Side-chain requirements for a nanobody against a Macrococcus transposase

This site on a Macrococcus transposase poses a mixed chemical problem. Its strands and helices expose nonpolar side chains among lysine, arginine and glutamate, so a binder must cover oily surface while leaving charged groups with either water or a partner. The structures and binding effects described here may be reasonable, but all are computed and none is measured.

Target sequence: MYLKPGILYDKNEDIICEILRIKNNMFQIIKFSKGRKIWACGMNEHETKRFKRMNKLFYKDELQRMNANG

Starting nanobody: DVQLVESGGGLVQAGGSLRVSCAASGRTFSSYAMGWFRQAPGKEREFVAAISSSGGSTYYADSVKGRFTISRDSAKNTVYLQMNSLKPEDTAVYYCAAQFSSDYSGLRDEFFYLYWGQGTQVTVSS

In silico complex, binder last:
């Protein structure tokens, strides 16, 4: 799976964070919590994929495919 | 990828001191901010301390301020947590973790930490 900028959701379709591309191989993650944005940056593609997998986060189209199969 | 291994945990009497260490191996330690978290039995894991990638900024949970000191040694790829004036309430498994730079709220939020150690047990007896 390759990364793209966009909103990430959990399995319940709740919005968890947003991925932004800052440079070709540098990403920022913005988390939405209690009406505030918290961020980290400097992640490369490999690290961002790891982050997405570790936190069980999905793009909207991934969730739609999972739900259609399920 | 980075592997993190904690060491230095053990049994210590209340009021005592203990230093836990986190050795990083693999690629580029200097790019990561480092944090310590702890988890007591039956509780959620909580933030303890963090240090910026440069070592210029340190952050602590209110419960440990003035008693615990986080530091890093870039030559040894190691992060330390010096724990003084230990209390039974400090008993927990202590985890070392790594993330890229973020604001203060991100540094205390385990959500942003990419790599985690297996933990080291610290037990403080009364």

Residues are numbered sequentially along each chain, not by an antibody scheme. The starting binder works mainly through its third complementarity-determining loop, CDR3, where Phe100, Phe111, Phe112, Leu114 and Tyr115 rest against the target and Asp109 pairs with target Lys31. Binder Asp1, in the framework, and Tyr32, in CDR1, hydrogen-bond to target His46 and Glu47, respectively. Every edit lies in the binder's CDR3. Each variant is made from, and compared with, the best design so far, called the template.

S101V+F112L is predicted to bind worse than the starting design. In the template, Ser101 grazes target Trp39, Ala40 and Cys41, while Phe112 lies against target Ile29, Lys31, Ile38, Trp39 and Ala40. The edits remove a hydroxyl and an aromatic ring together, and the variant cannot be placed reliably, so neither can be singled out.

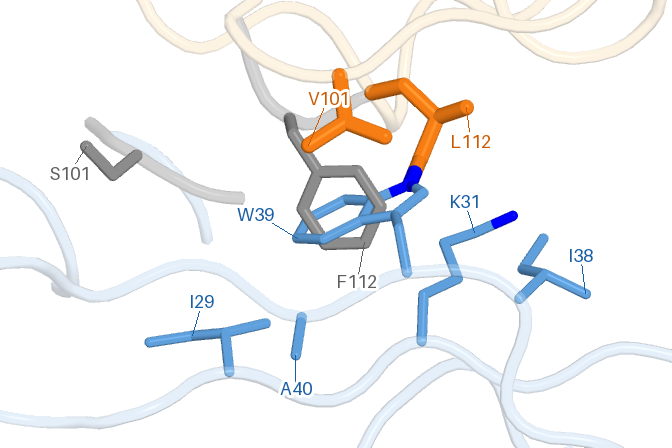
S101V+F112L with target Ile29, Lys31, Ile38, Trp39 and Ala40; close-ups show old side chains in gray, new ones in orange and target residues in blue. In every panel, a dashed line is a polar contact in that particular model; the text follows the consensus of the predictions, so the two can differ.

With F111G, predicted affinity decreases. Binder Phe111 sits among target Ile16, Cys17, Lys31, Phe51 and Asn55. Glycine has no side chain to cover this partly nonpolar patch and also makes a loop more flexible. Either effect could matter, although the variant's binding geometry is uncertain.

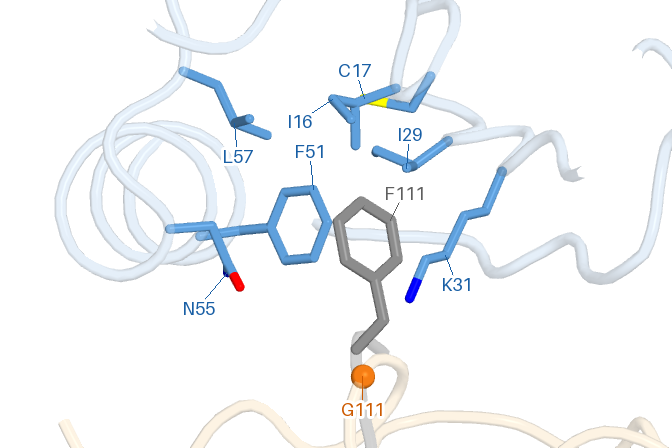
F111G with target Ile16, Cys17, Lys31, Phe51 and Asn55.

Q99E is disfavored by the calculation. Binder Gln99 only brushes target Ala40, and glutamate keeps its size while adding a negative charge. That charge may be poorly accommodated near the base of the loop, but with no dependable model of the complex, the contacts do not explain the result.

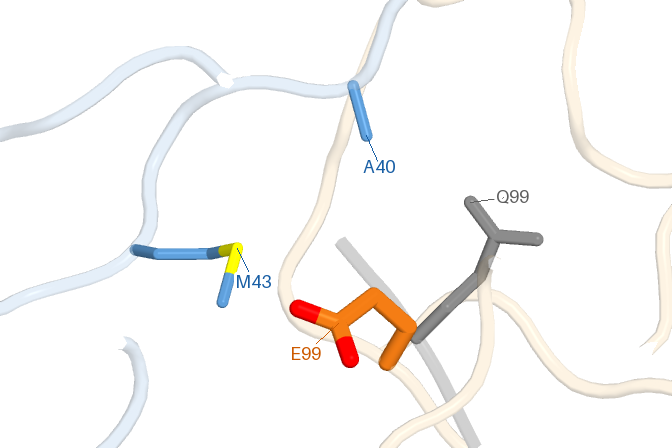
Q99E, overlaid on the template's pose, with target Ala40 and Met43.

F112I is predicted to bind better and becomes the template. The phenyl ring lies against target Ile29, Lys31, Ile38, Trp39 and Ala40, whereas the smaller, branched isoleucine meets Trp39 and Cys41, and the binder shifts. Binder Asp109 gains packing and a hydrogen bond with target Trp39, and the backbone of binder Phe111 gains a hydrogen bond to target Asn55. These plausibly outweigh the contacts lost between binder Phe100 and target Met43, and between binder Phe111 and target Cys17 and Phe51.

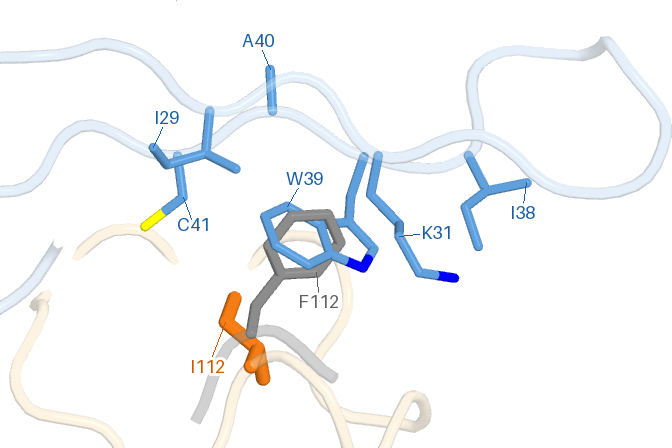
F112I with target Ile29, Lys31, Ile38, Trp39, Ala40 and Cys41.

Predicted affinity decreases sharply with D109T. The template's Asp109 forms a salt bridge with target Lys31 and both touches and hydrogen-bonds to target Trp39. Threonine is neutral and branched close to the backbone, so loss of the ion pair is a likely cause, though no trustworthy pose emerges to show it.

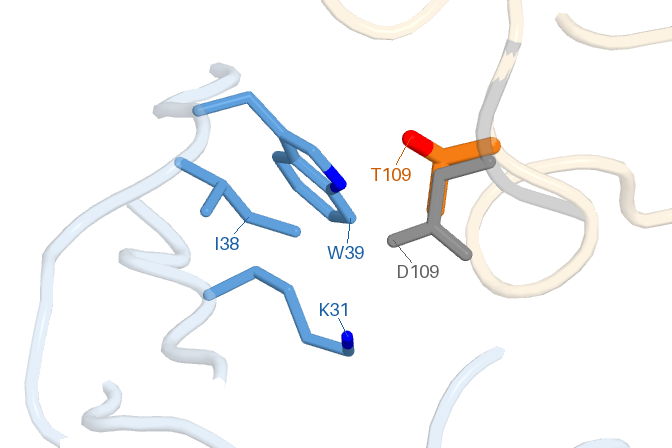
D109T, overlaid on the template's pose, with target Lys31, Ile38 and Trp39.

F111W is predicted to bind much worse. Binder Phe111 now fits against target Ile16, Lys31 and Asn55, with its backbone hydrogen-bonded to Asn55. Tryptophan is also aromatic but larger, and its placement is unresolved. Taken with the glycine variant, this suggests a space suited to a ring of about phenylalanine's size.

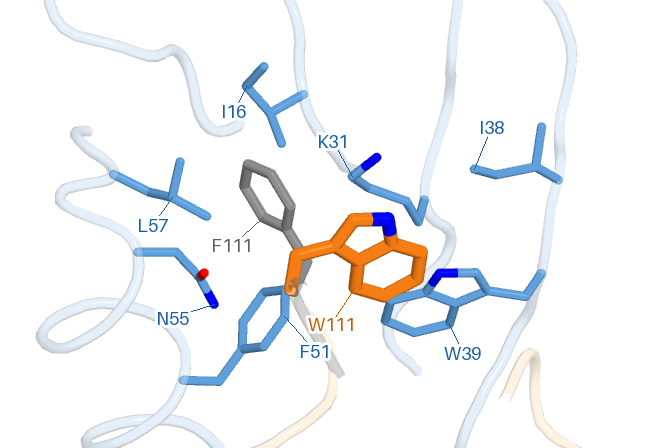
F111W, overlaid on the template's pose, with target Ile16, Lys31, Phe51 and Asn55.

The calculation strongly disfavors Y115R. Binder Tyr115 lies against target Arg50, and an aromatic ring is generally a good neighbor for a guanidinium group. Arginine would instead bring two positive charges together. Repulsion is a reasonable inference, although the variant has no well-defined orientation on the target.

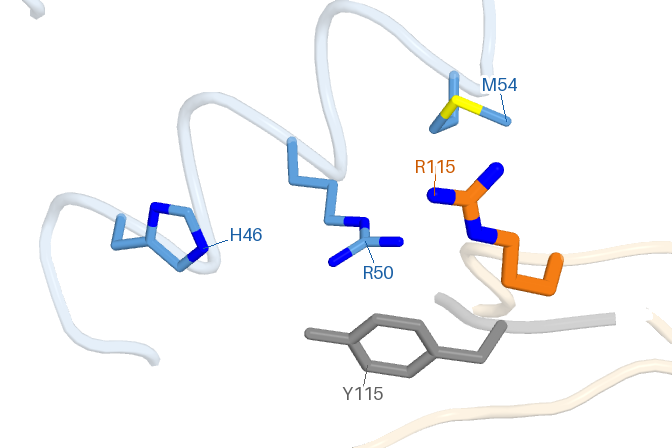
Y115R with target His46, Arg50 and Met54.

With S101T+Y104D, predicted affinity increases greatly, and both edits join F112I in the template. Binder Ser101 only skims target Cys41, whereas Thr101, with its added methyl group, settles against it. Neither tyrosine nor aspartate at binder position 104 makes a lasting target contact. Closer packing may help, as may a change in the loop's charge or conformation, but the contributions of the two edits cannot be separated.

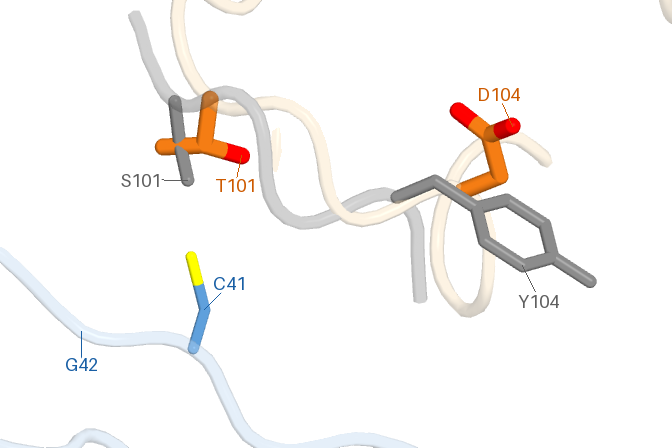
S101T+Y104D with target Cys41 and Gly42.

S105F+L114F is predicted to bind far worse. Binder Ser105 lightly contacts target Ile38 and Trp39. Binder Leu114 nestles among target Met43, Glu47, Arg50 and Phe51, and its backbone hydrogen-bonds to Arg50. A phenyl ring could crowd either location, but the calculation finds no reliable arrangement that would tell which.

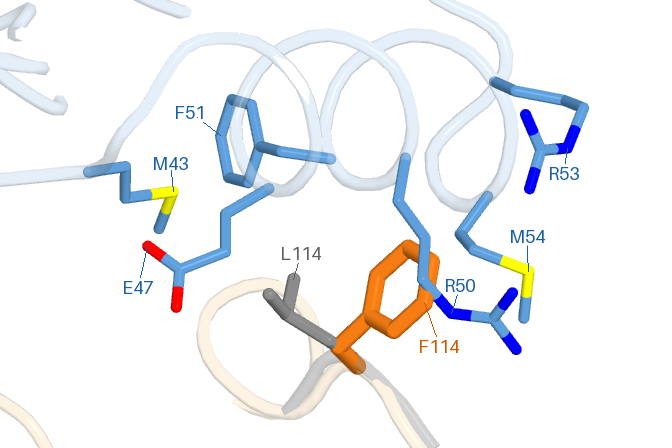
The L114F edit of S105F+L114F, overlaid on the template's pose, with target Met43, Glu47, Arg50 and Phe51.

L114Y, made alone, is strongly disfavored by the calculation. In place of the leucine seated against the target helix, it puts a longer, rigid ring ending in a hydroxyl. The new contacts cannot be assigned, but both aromatic replacements are consistent with a site that prefers a compact aliphatic group, perhaps because this lets the backbone reach target Arg50.

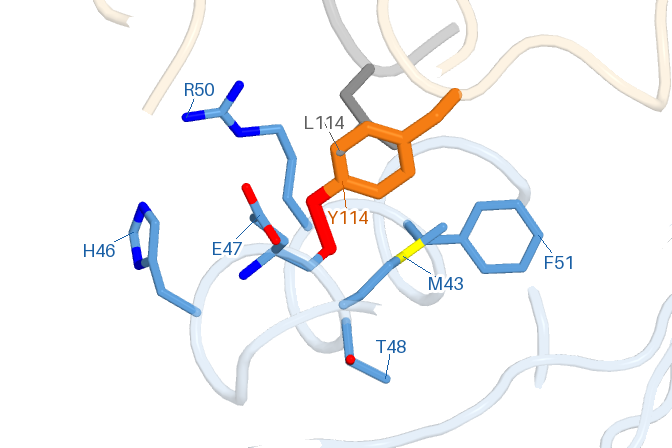
L114Y with target Met43, His46, Glu47, Arg50 and Phe51.

D109E brings a large decrease in predicted affinity. Glutamate retains the charge that pairs with target Lys31 but carries it one methylene farther out, and the complex is no longer modelled with confidence. Charge alone thus seems insufficient. The shorter reach of aspartate may be what lets it engage target Lys31 and Trp39 at once.

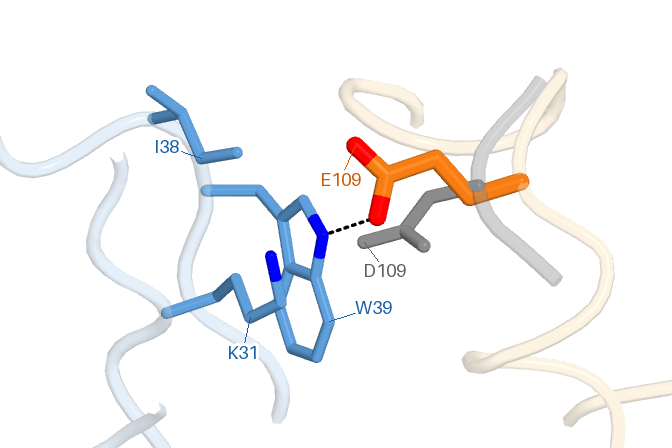
D109E with target Lys31, Ile38 and Trp39.

D109N is likewise predicted to bind much worse. Asparagine nearly matches aspartate in shape and can still form hydrogen bonds, but it cannot make a salt bridge with target Lys31. Its pose is uncertain, yet the threonine, glutamate and asparagine variants together imply that this position needs both the charge and the length of aspartate.

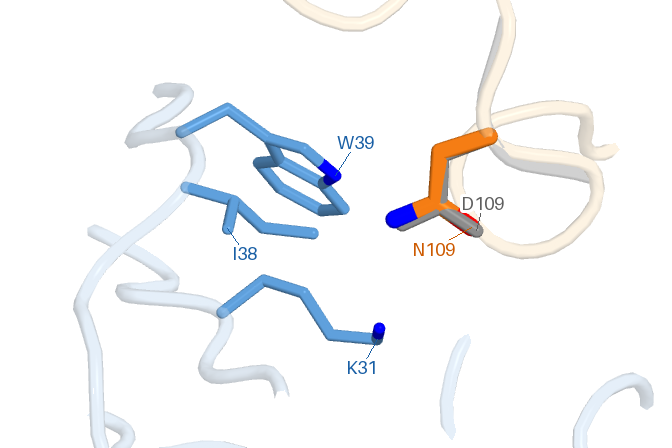
D109N, overlaid on the template's pose, with target Lys31, Ile38 and Trp39.

For I112W, predicted affinity decreases steeply. The indole gives up isoleucine's contacts with target Trp39 and Cys41 for Ile29, Lys31, Ile38, Ala40 and Phe51, and the binder moves. Binder Phe111 gains target Phe51 and Leu57, but binder Thr101 leaves Cys41, and binder Asp109 loses its packing and hydrogen bond with Trp39. The larger side chain touches more of the target, apparently at the expense of better interactions made by its neighbors.

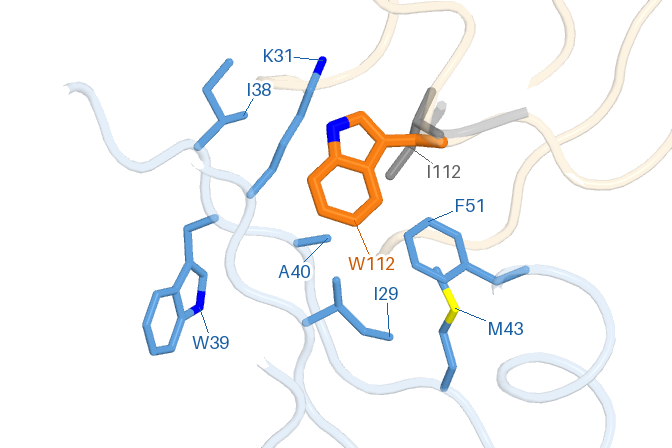
I112W with target Ile29, Lys31, Ile38, Trp39, Ala40 and Phe51.

G106R+I112V is heavily disfavored by the calculation. Binder Gly106 has only glancing contact with target Trp39, and arginine adds bulk and charge while restricting the backbone. Valine shortens the side chain that meets target Trp39 and Cys41. Either edit could be responsible, and no convincing bound structure is available to distinguish them.

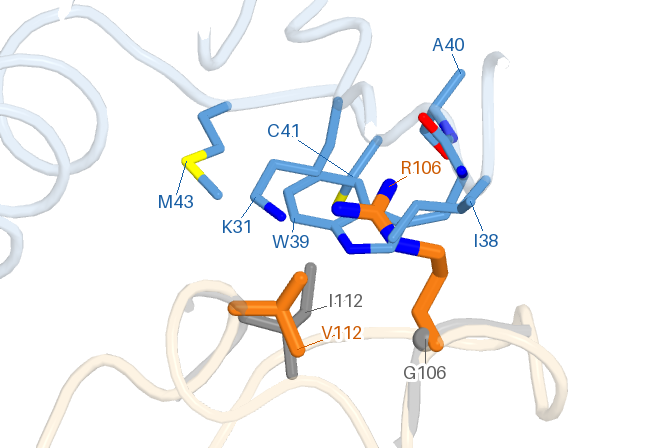
G106R+I112V, overlaid on the template's pose, with target Ile38, Trp39, Ala40 and Cys41.

Q99A is favored by the calculation and enters the template. Neither Gln99 in the preceding template nor the new alanine touches the target consistently, and binder Thr101 loses its close fit against target Cys41, so the contacts do not account for the gain. A small, neutral residue may suit the base of the loop, which would also fit the result for glutamate.

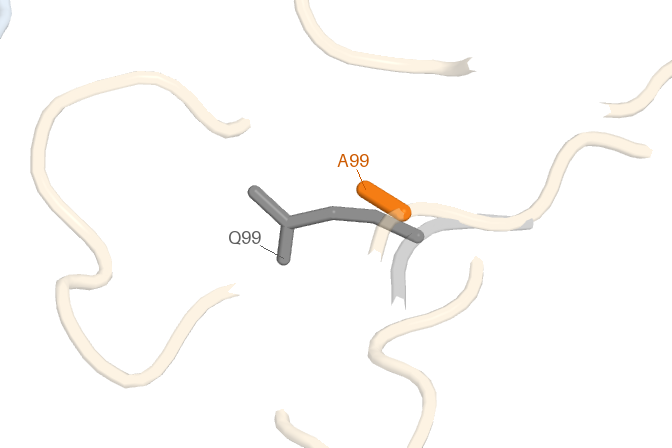
Q99A, with no target residue near enough to be drawn.

T101S+I112F, which restores two starting residues, is predicted to bind far worse. The faint contact of binder Thr101 with target Cys41 disappears with serine, while binder Phe112 meets target Trp39 and Cys41 just as isoleucine does. These small differences do not explain so large a decrease. The result agrees with the earlier preference for isoleucine, but does not isolate either edit.

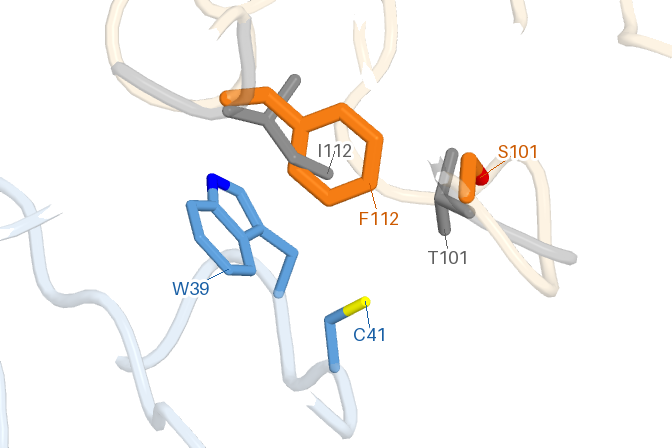
T101S+I112F with target Trp39 and Cys41.

The best design overall carries Q99A+S101T+Y104D+F112I. It is predicted to bind far better than the starting nanobody, and its interface is modelled with confidence.

Final sequence: DVQLVESGGGLVQAGGSLRVSCAASGRTFSSYAMGWFRQAPGKEREFVAAISSSGGSTYYADSVKGRFTISRDSAKNTVYLQMNSLKPEDTAVYYCAAAFTSDDSGLRDEFIYLYWGQGTQVTVSS

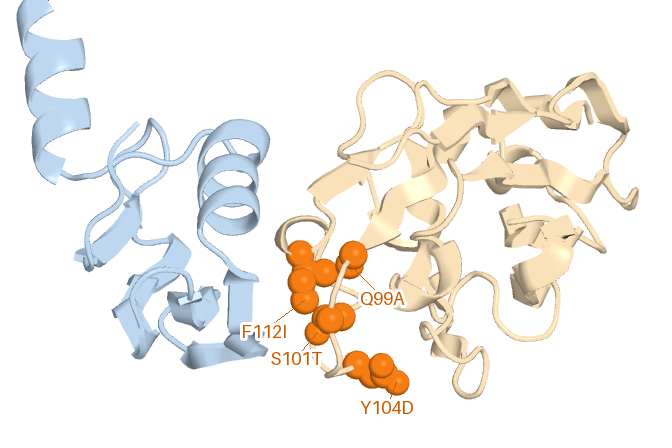
The final complex, with the target in pale blue, the binder in pale orange and side chains that differ from the start as orange spheres.

The predictions favor an interface carried by binder positions 109, 111, 112, 114 and 115, supported by binder Asp1 at target His46 and binder Phe100 at target Glu47. Against the target's strands, they favor aspartate at 109 to engage Lys31 and Trp39, and isoleucine at 112 to meet Trp39 and Cys41. Phenylalanine at 111 fits among target Ile16, Lys31 and Asn55. Along the helix, leucine at 114 lies against target Glu47, Arg50 and Phe51, and tyrosine at 115 flanks Arg50. The backbones at 111 and 114 add hydrogen bonds. Away from these main contacts, the predictions prefer alanine at 99, and threonine at 101 together with aspartate at 104.

The changes to avoid, by the same calculations, are a different charge or length at 109, loss or enlargement of the ring at 111, aromatic bulk at 112 or 114, arginine at 115 and glutamate at 99. As modelled, this target rewards closely fitted side chains that preserve the surrounding polar contacts over larger ones that offer more surface.